# Designing a nanobody against the FMN reductase RutF

The target is the NADH-dependent FMN reductase RutF from Gordonia, and the binder is a 115-residue nanobody.

Target sequence: MPTQAFDHDAFKKAVGQFPSGLTIVTGVDDGRPHGMTLQSFMSLSLEPALIAIAPARTSTTWPVIAETGSFAVNILSEQHSELARKFASSGGDRFESLDYTTTYTGNPILGETVTWFDCRIADILDGGDHVIVLGEVLELGQAEESTPREPIIFHRSGFRRLAEPTPPSFPRPQPPELTRRRIAPAGHPALPTRRPPVHRERGDQ

Starting binder: QVQLVESGGGLVQAGGSLRLSCAASGFTSIILIMYWYRQAPGKEREWVAAIGYYTGKTEYADSVKGRFTISRDNAKNTVYLQMNSLKPEDTAVYYCYVRSIYEYWGQGTQVTVSA

Modelled complex:
Amino acid sequence: MPTQAFDHDAFKKAVGQFPSGLTIVTGVDDGRPHGMTLQSFMSLSLEPALIAIAPARTSTTWPVIAETGSFAVNILSEQHSELARKFASSGGDRFESLDYTTTYTGNPILGETVTWFDCRIADILDGGDHVIVLGEVLELGQAEESTPREPIIFHRSGFRRLAEPTPPSFPRPQPPELTRRRIAPAGHPALPTRRPPVHRERGDQ
Amino acid sequence: QVQLVESGGGLVQAGGSLRLSCAASGFTSIILIMYWYRQAPGKEREWVAAIGYYTGKTEYADSVKGRFTISRDNAKNTVYLQMNSLKPEDTAVYYCYVRSIYEYWGQGTQVTVSA
């Protein structure tokens, strides 16, 4: 490699200028919940419905979640700053005294999130000292507009809040009621199943 | 150019052993879980075993627990099925299977167990 024009600190500082949300990625292995705080989340595709996350290869939690074949992404609200720190640090029982619900896959969905996605792992790609994980969304949920959750913002290595919006010059529409929506793709074994496989065409895809 | 190629099938007497292999090529991603399925004549294809990439966690169908052992070599993207104490009801075409965005099946390898 040629000598870079910048060091790791310069790189981190430049990247940190891009604001992001923050997530806790969760999974379940043998009935035990696991989770890790993760900044790197992006939407990817509408058809199929895909998101991406990028865990570090040094994570000890990601291999446990990955081996199950599925994971959930919990988009954190401003109420979650302590929880985000808890799931970013090592040690302790991250789920002790924590209330959560579960999805069809059994993955934990944390309370008071802005939104969440429950995914099967579609691909895991090389990303240097990270992996890029493609998640096919099986189920998602959002907070009701009548009880909105403001997202936690991660910017310049710190937690931030969105500013109050500029008042509109005309009345806002009434928000729709949010319900859990399940997207259960047919013939989709994230885990071993008894279902007969669909006939597949021979040849390259 | 993605391919799954099984090998190691054959004819064996009841109580015997066989070792199947499935080499995966053309994948540019980590193959998280590799599976074995089998299909006996006149029956639906059924799951046999699975193995994970990171921890090597294994799972088996009840009908093969204690007799079959799945393993993998991550450097070679190859999965193996060691089949011991074979029974006539294990006679089937054995397929390896991988799912990413798409589903991939091998061509299969025949295992025949005579009484």

Numbering is sequential along each chain. The site joins a target helix bearing Pro63, Val64, Ala66 and Glu67 to a strand running from Ile121 to Asp126, with Asp29 and a proline-rich tail nearby. Initially, the binder's CDR1 and CDR3 loops meet the strand, while CDR2 faces the helix.

None of these binders has been made or tested; all structures and binding effects are computed. Each variant is compared with the reference, the best design so far.

## Variant 1

In the model, Y35Q/Y54F/I101W appears to boost binding. In CDR3, tryptophan trades isoleucine's backbone hydrogen bond with target Ala122 for broad packing on Ala122, Asp123, Leu134 and His188, plus a hydrogen bond to Asp123. Binder Phe54 keeps tyrosine's helix contacts, while Gln35 loses its hold on the target's tail. The binder also shifts, so credit cannot be divided. This becomes the reference.

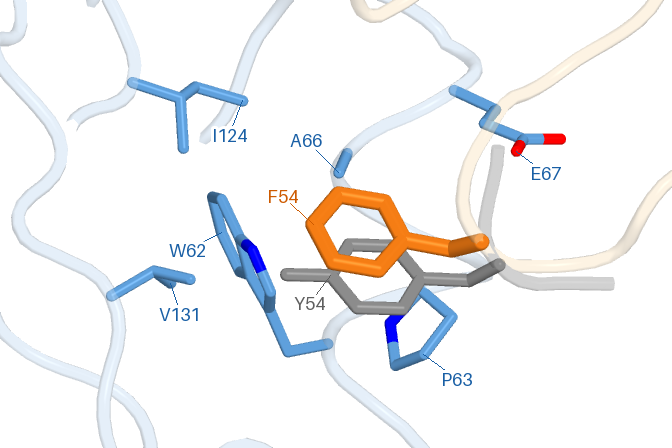
Y54F near target Pro63, Ala66 and Glu67, with the old side chain gray, the new one orange and target residues blue. Dashes in these pictures mark polar contacts in a single prediction; a bond that most other predictions lack is treated as absent in the text.

## Variant 2

F54L/W101V is expected to weaken binding greatly, and no reliable complex emerges. Both substitutions remove aromatic rings, one from the target helix and one from the strand around Ala122. Losing both surfaces together may be too costly here.

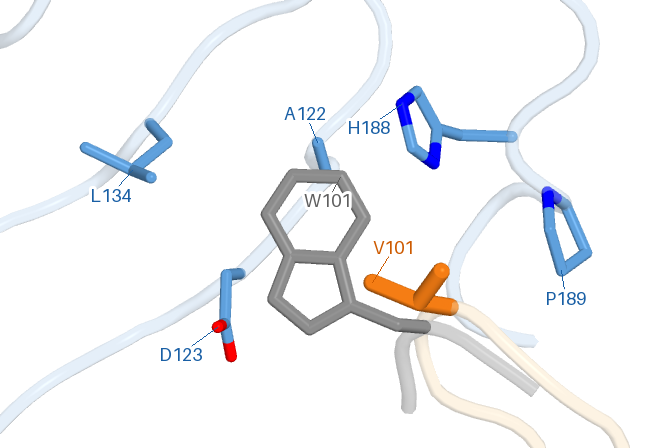
W101V laid onto the earlier pose, near target Ala122, Asp123 and Leu134.

## Variant 3

Here I33W/Y53T/Y102N keeps predicted binding steady. In CDR1, Trp33 adds a hydrogen bond to the backbone of target Glu67, which isoleucine's side chain cannot make. Binder Thr53 preserves a backbone bond to Glu67, and Asn102 has no lasting contact. Binder Trp101 loses its bond to target Asp123, perhaps offsetting the gain. The reference stands.

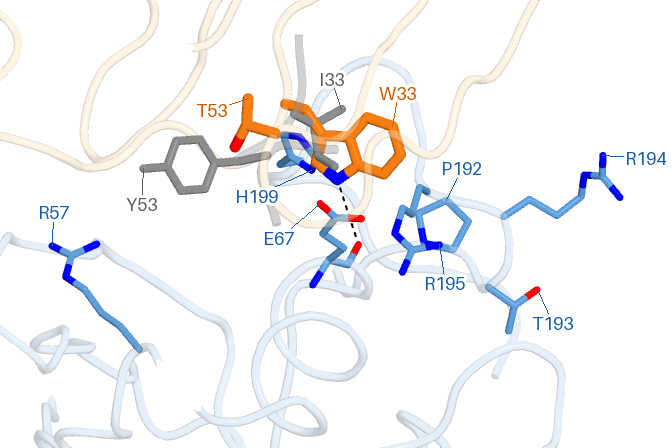
I33W/Y53T near target Glu67 and Pro192 to Arg195.

## Variant 4

With G52Y/T55K/R99L, the binder is predicted to bind more weakly than the reference. Its Tyr52 packs on target Glu67, but Lys55 loses threonine's side-chain bond to that residue, and positions 53 and 54 lose their backbone bonds. Binder Leu99 also gives up arginine's contacts with the tail. A positive charge near Glu67 seems a poor trade for well-placed hydrogen bonds.

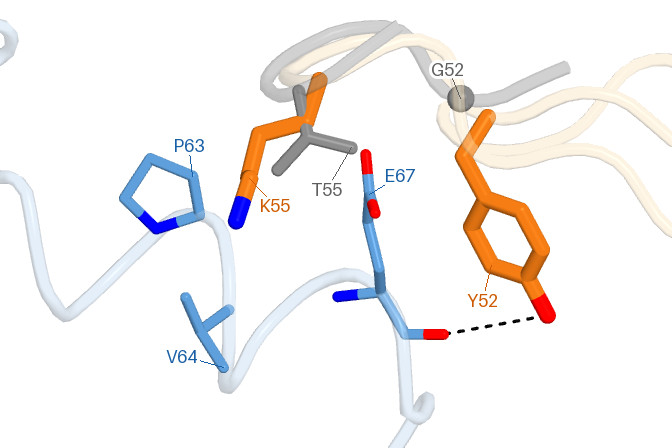
T55K/G52Y near target Pro63, Val64 and Glu67.

## Variant 5

The I33R/Q35Y/W101V variant is predicted to bind much worse, with no dependable pose. It restores the binder's Tyr35, but puts a charge where Ile33 packed on target Glu67 and the tail, and shrinks the side chain on the strand. Any of these could contribute.

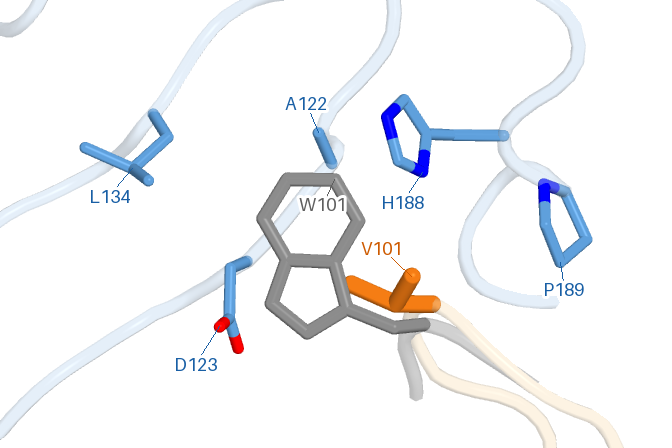
W101V laid onto the earlier pose, near target Asp123, Leu134 and His188.

## Variant 6

By calculation, I33W/Y53T/F54L appears to boost binding. Binder Trp33 again bonds to the backbone of target Glu67, though isoleucine's tail contacts disappear. Binder Leu54 packs on target Pro63 and Glu67 instead of Pro63 and Ala66, and positions 53 and 54 keep their backbone bonds. Comparison with variant 3 suggests that leucine at 54, retaining Tyr102, or both make the difference. All three substitutions enter the reference.

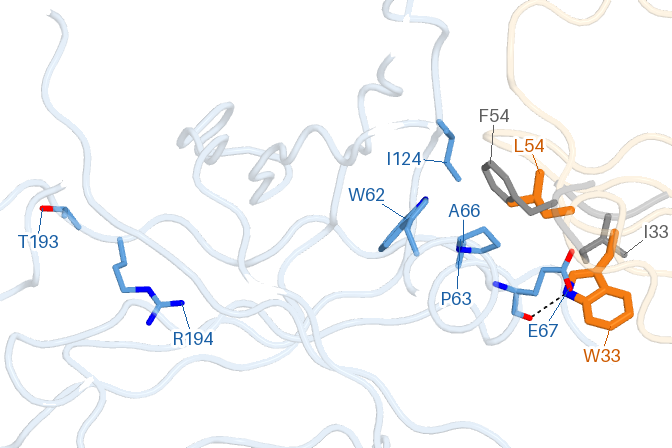
F54L/I33W near target Pro63, Ala66 and Glu67.

## Variant 7

S29V/L54F/G56E is expected to weaken binding sharply, leaving no credible complex. Binder Val29 lacks the hydroxyl that bonded to target Asp123, and Glu56 brings a negative charge near target Glu67. Either is a plausible cause; the returning Phe54 was tolerated in an earlier reference.

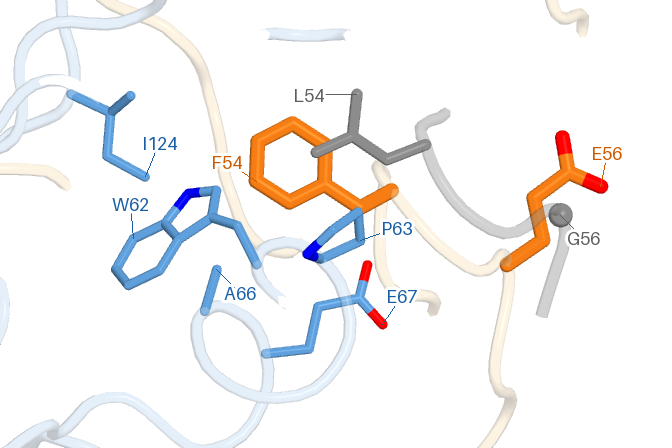
L54F/G56E near target Pro63, Ala66 and Glu67.

## Variant 8

Here G52R/W101V lowers predicted binding severely, and the binder finds no convincing pose. Its Gly52 only grazed target Glu67, so arginine may crowd CDR2 despite its complementary charge. Valine also offers the target strand less surface than tryptophan, and the effects cannot be separated.

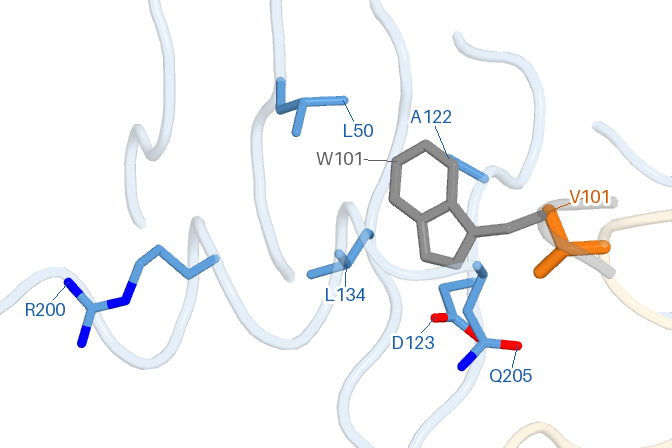
W101V near target Ala122, Asp123 and Leu134.

## Variant 9

With L54Y/W101I, modelled binding is weaker than the reference's. Both positions revert to their starting residues. Binder Tyr54 adds packing on target Ala66, but neighboring Thr55 loses Pro63. Binder Ile101 regains the backbone bond with target Ala122 while losing Leu134. With gains and losses on both sides, the contacts give no clear cause.

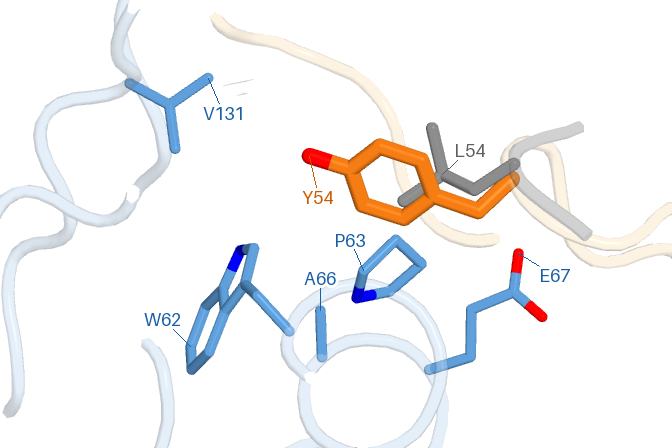
L54Y near target Pro63, Ala66 and Glu67.

## Variant 10

The T58I/R99L/W101V variant is predicted to bind worse. Binder Leu99 removes a positive charge near target Arg120, which should be favorable, and Val101 still packs on target Ala122 and Asp123. However, the contact with target Leu134 goes, and binder Leu32 slips off target Ile124. Position 58 makes no stable contact with either side chain.

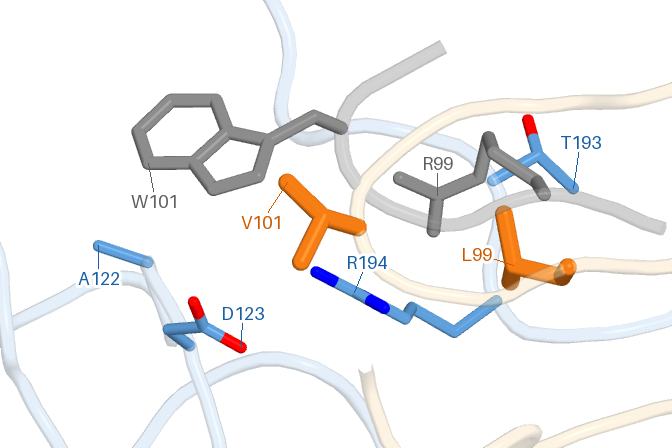
W101V/R99L near target Ala122, Asp123, Thr193 and Arg194, with the old binder laid onto the new pose.

## Variant 11

In the model, W101V/Y102N appears to boost binding greatly. The binder shifts, its Val101 packs only on target Asp123, and position 102 has no lasting contact before or after. The contacts do not explain the gain, though CDR3 may settle into a better shape. Every earlier variant with Val101 lost and Asn102 appeared in a neutral one, so context evidently matters. The pair joins the reference.

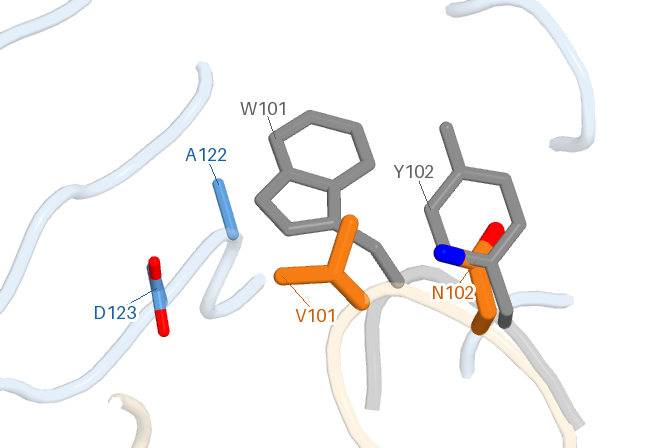
W101V/Y102N near target Ala122 and Asp123, with the old binder laid onto the new pose.

## Variant 12

S29G/A50G/Y97S is expected to weaken binding markedly. Binder Gly29 loses the hydrogen bond to target Asp123, Gly50 loses packing on target Pro196, and position 97 stays out of contact. As the binder shifts, its Ile30 loses the backbone bond with target Ile124, and its Trp33 the bond to target Glu67. New tail contacts apparently cannot compensate.

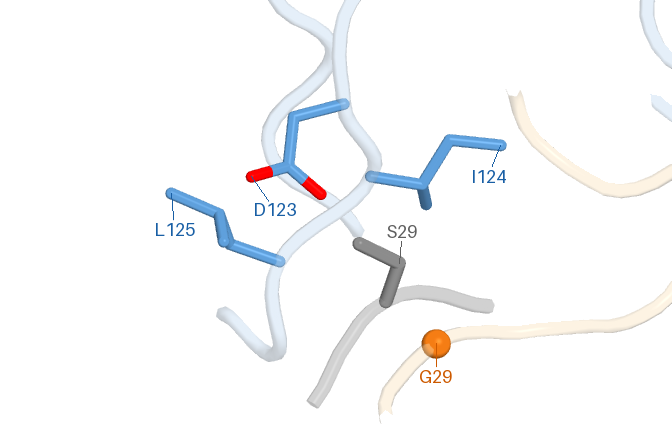
S29G near target Asp123, Ile124 and Leu125.

## Variant 13

Here G52L/G56T/V101A lowers predicted binding steeply, with no trustworthy pose. Both CDR2 glycines lie at the edge of target Glu67, where larger residues may crowd or reshape the loop. Alanine also trims the side chain that rested on target Asp123.

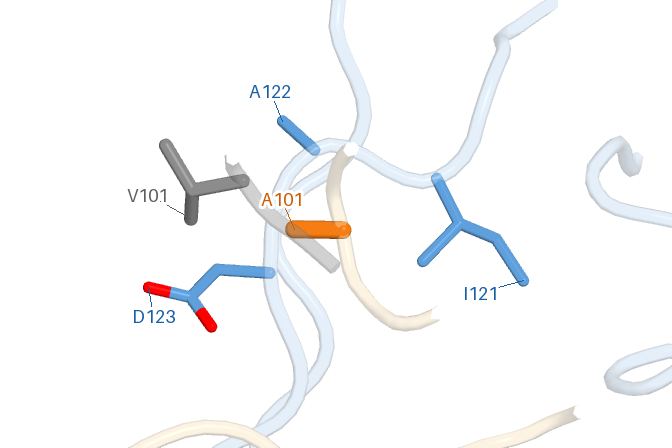
V101A near target Ile121, Ala122 and Asp123.

## Variant 14

With W33Q/G52R/L54F, predicted binding falls far below the reference's, and no reliable complex forms. All three positions border target Glu67. Glutamine can donate a hydrogen bond but lacks tryptophan's broad packing face, while Arg52 and Phe54 add bulk to CDR2. Arg52 also appeared in variant 8, making it a suspect.

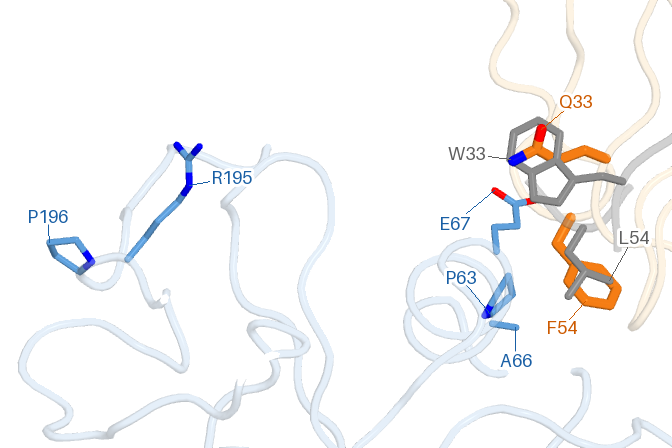
W33Q/L54F near target Pro63, Ala66 and Glu67.

## Variant 15

The I30V/T55D variant is predicted to bind far worse and has no dependable pose. Binder Thr55 packed on target Pro63 and Val64 and hydrogen-bonded to Glu67, which aspartate would probably repel. Valine also shortens the side chain that packed on target Ile124 and Val131.

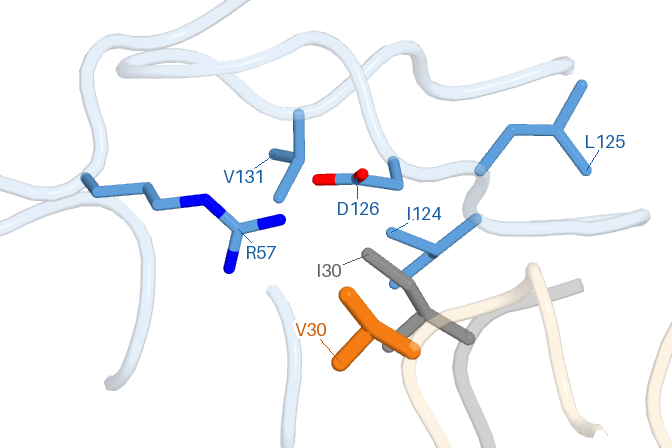
I30V near target Ile124, Leu125 and Val131.

## Variant 16

By calculation, L54W/G56S/R99K appears to compromise binding. Binder Trp54 keeps leucine's contacts and reaches target Trp62, Ala66 and Val131 as well, while Ser56 and Lys99 make no lasting contact. The contacts do not account for the loss; replacing glycine might strain CDR2.

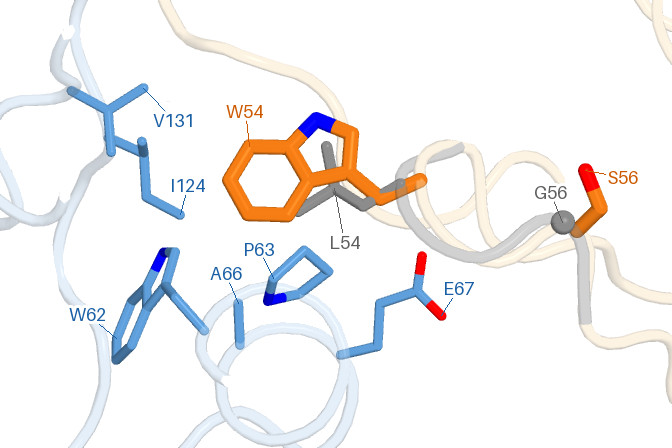
L54W/G56S near target Trp62, Pro63, Glu67 and Val131.

## Variant 17

G52Q/E59T/E103W is expected to weaken binding greatly, leaving no credible pose. The binder's Glu59 only brushed target Pro196, and its Glu103 had no stable contact. Filling the space at Gly52 is again a plausible cause, though removing two negative charges could also matter.

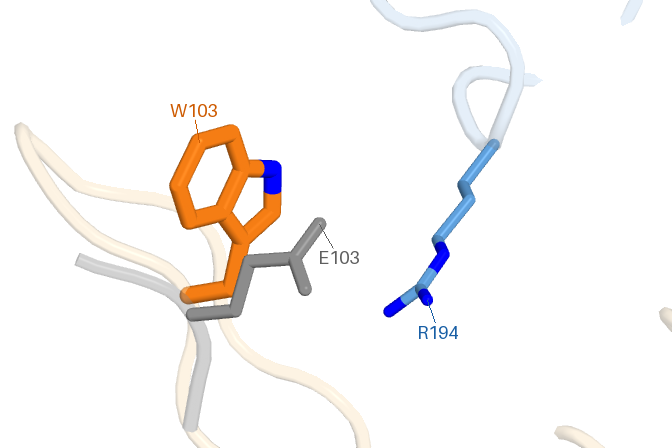
E103W laid onto the earlier pose, near target Arg194.

## Variant 18

Here Y97R/R99F lowers predicted binding sharply. Neither position held the target before; now binder Phe99 packs on target Pro192 and Arg97 grazes the tail. Meanwhile, binder Ile30 and Leu32 lose their hold on target Ile124, and binder Glu59 approaches the like-charged target Asp30. The shift seems to trade a strand anchor for less useful tail contacts.

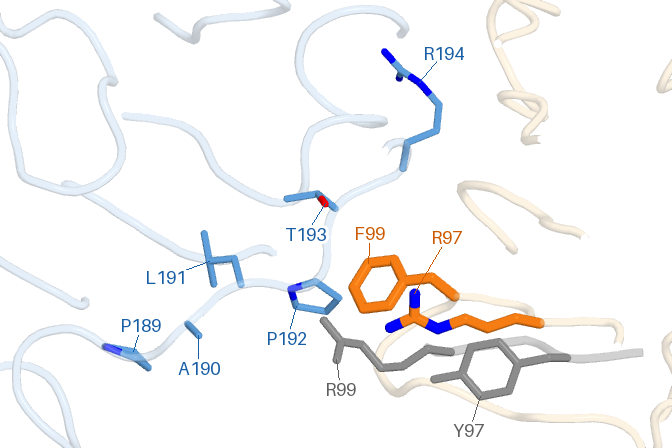
R99F/Y97R near target Pro189 to Arg194.

## What this target wants

The best design is variant 11, which carries I33W/Y35Q/Y53T/Y54L/I101V/Y102N relative to the start. It is predicted to bind far better than the starting binder, with a confidently modelled interface.

Final binder: QVQLVESGGGLVQAGGSLRLSCAASGFTSIILWMQWYRQAPGKEREWVAAIGTLTGKTEYADSVKGRFTISRDNAKNTVYLQMNSLKPEDTAVYYCYVRSVNEYWGQGTQVTVSA

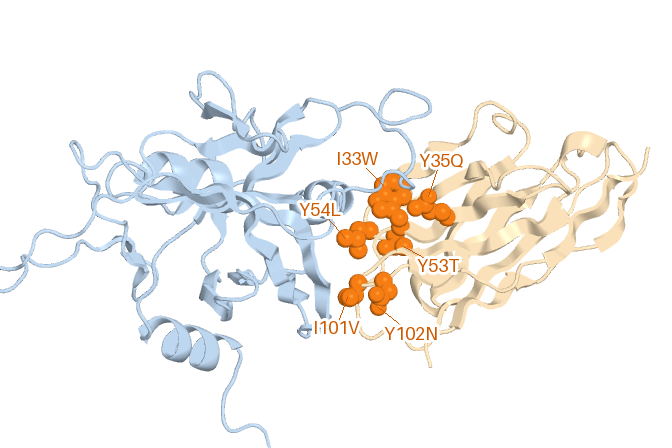
The whole final complex, with the target pale blue, the binder pale orange and side chains that differ from the start as orange spheres.

The predictions favor two anchors. At the helix, target Glu67 takes hydrogen bonds from the backbone of binder residues 53 to 55 and from the side chains of Thr55 and Trp33. This suits a small hydroxyl-bearing residue at 55 and a large aromatic donor at 33, with a medium hydrophobic residue, Leu54, against target Pro63.

At the strand, the predictions favor the binder's Ser29 hydroxyl beside target Asp123, and aliphatic Ile30 and Leu32 on target Ile124, with Ile30 also pairing backbone to backbone. Binder Val101 rests on Asp123, but is favored only alongside Asn102. At the edges, binder Lys57 forms a salt bridge with target Asp29, and binder Trp47 and Ala50 pack on target Pro196.

The predictions argue against replacing binder Gly52, Gly56 or Arg99, putting a charge at 55, or gaining tail contacts at the strand's expense. Every substitution came with others, so these preferences remain inferences. Above all, the models favor keeping both anchors intact over simply adding bulk.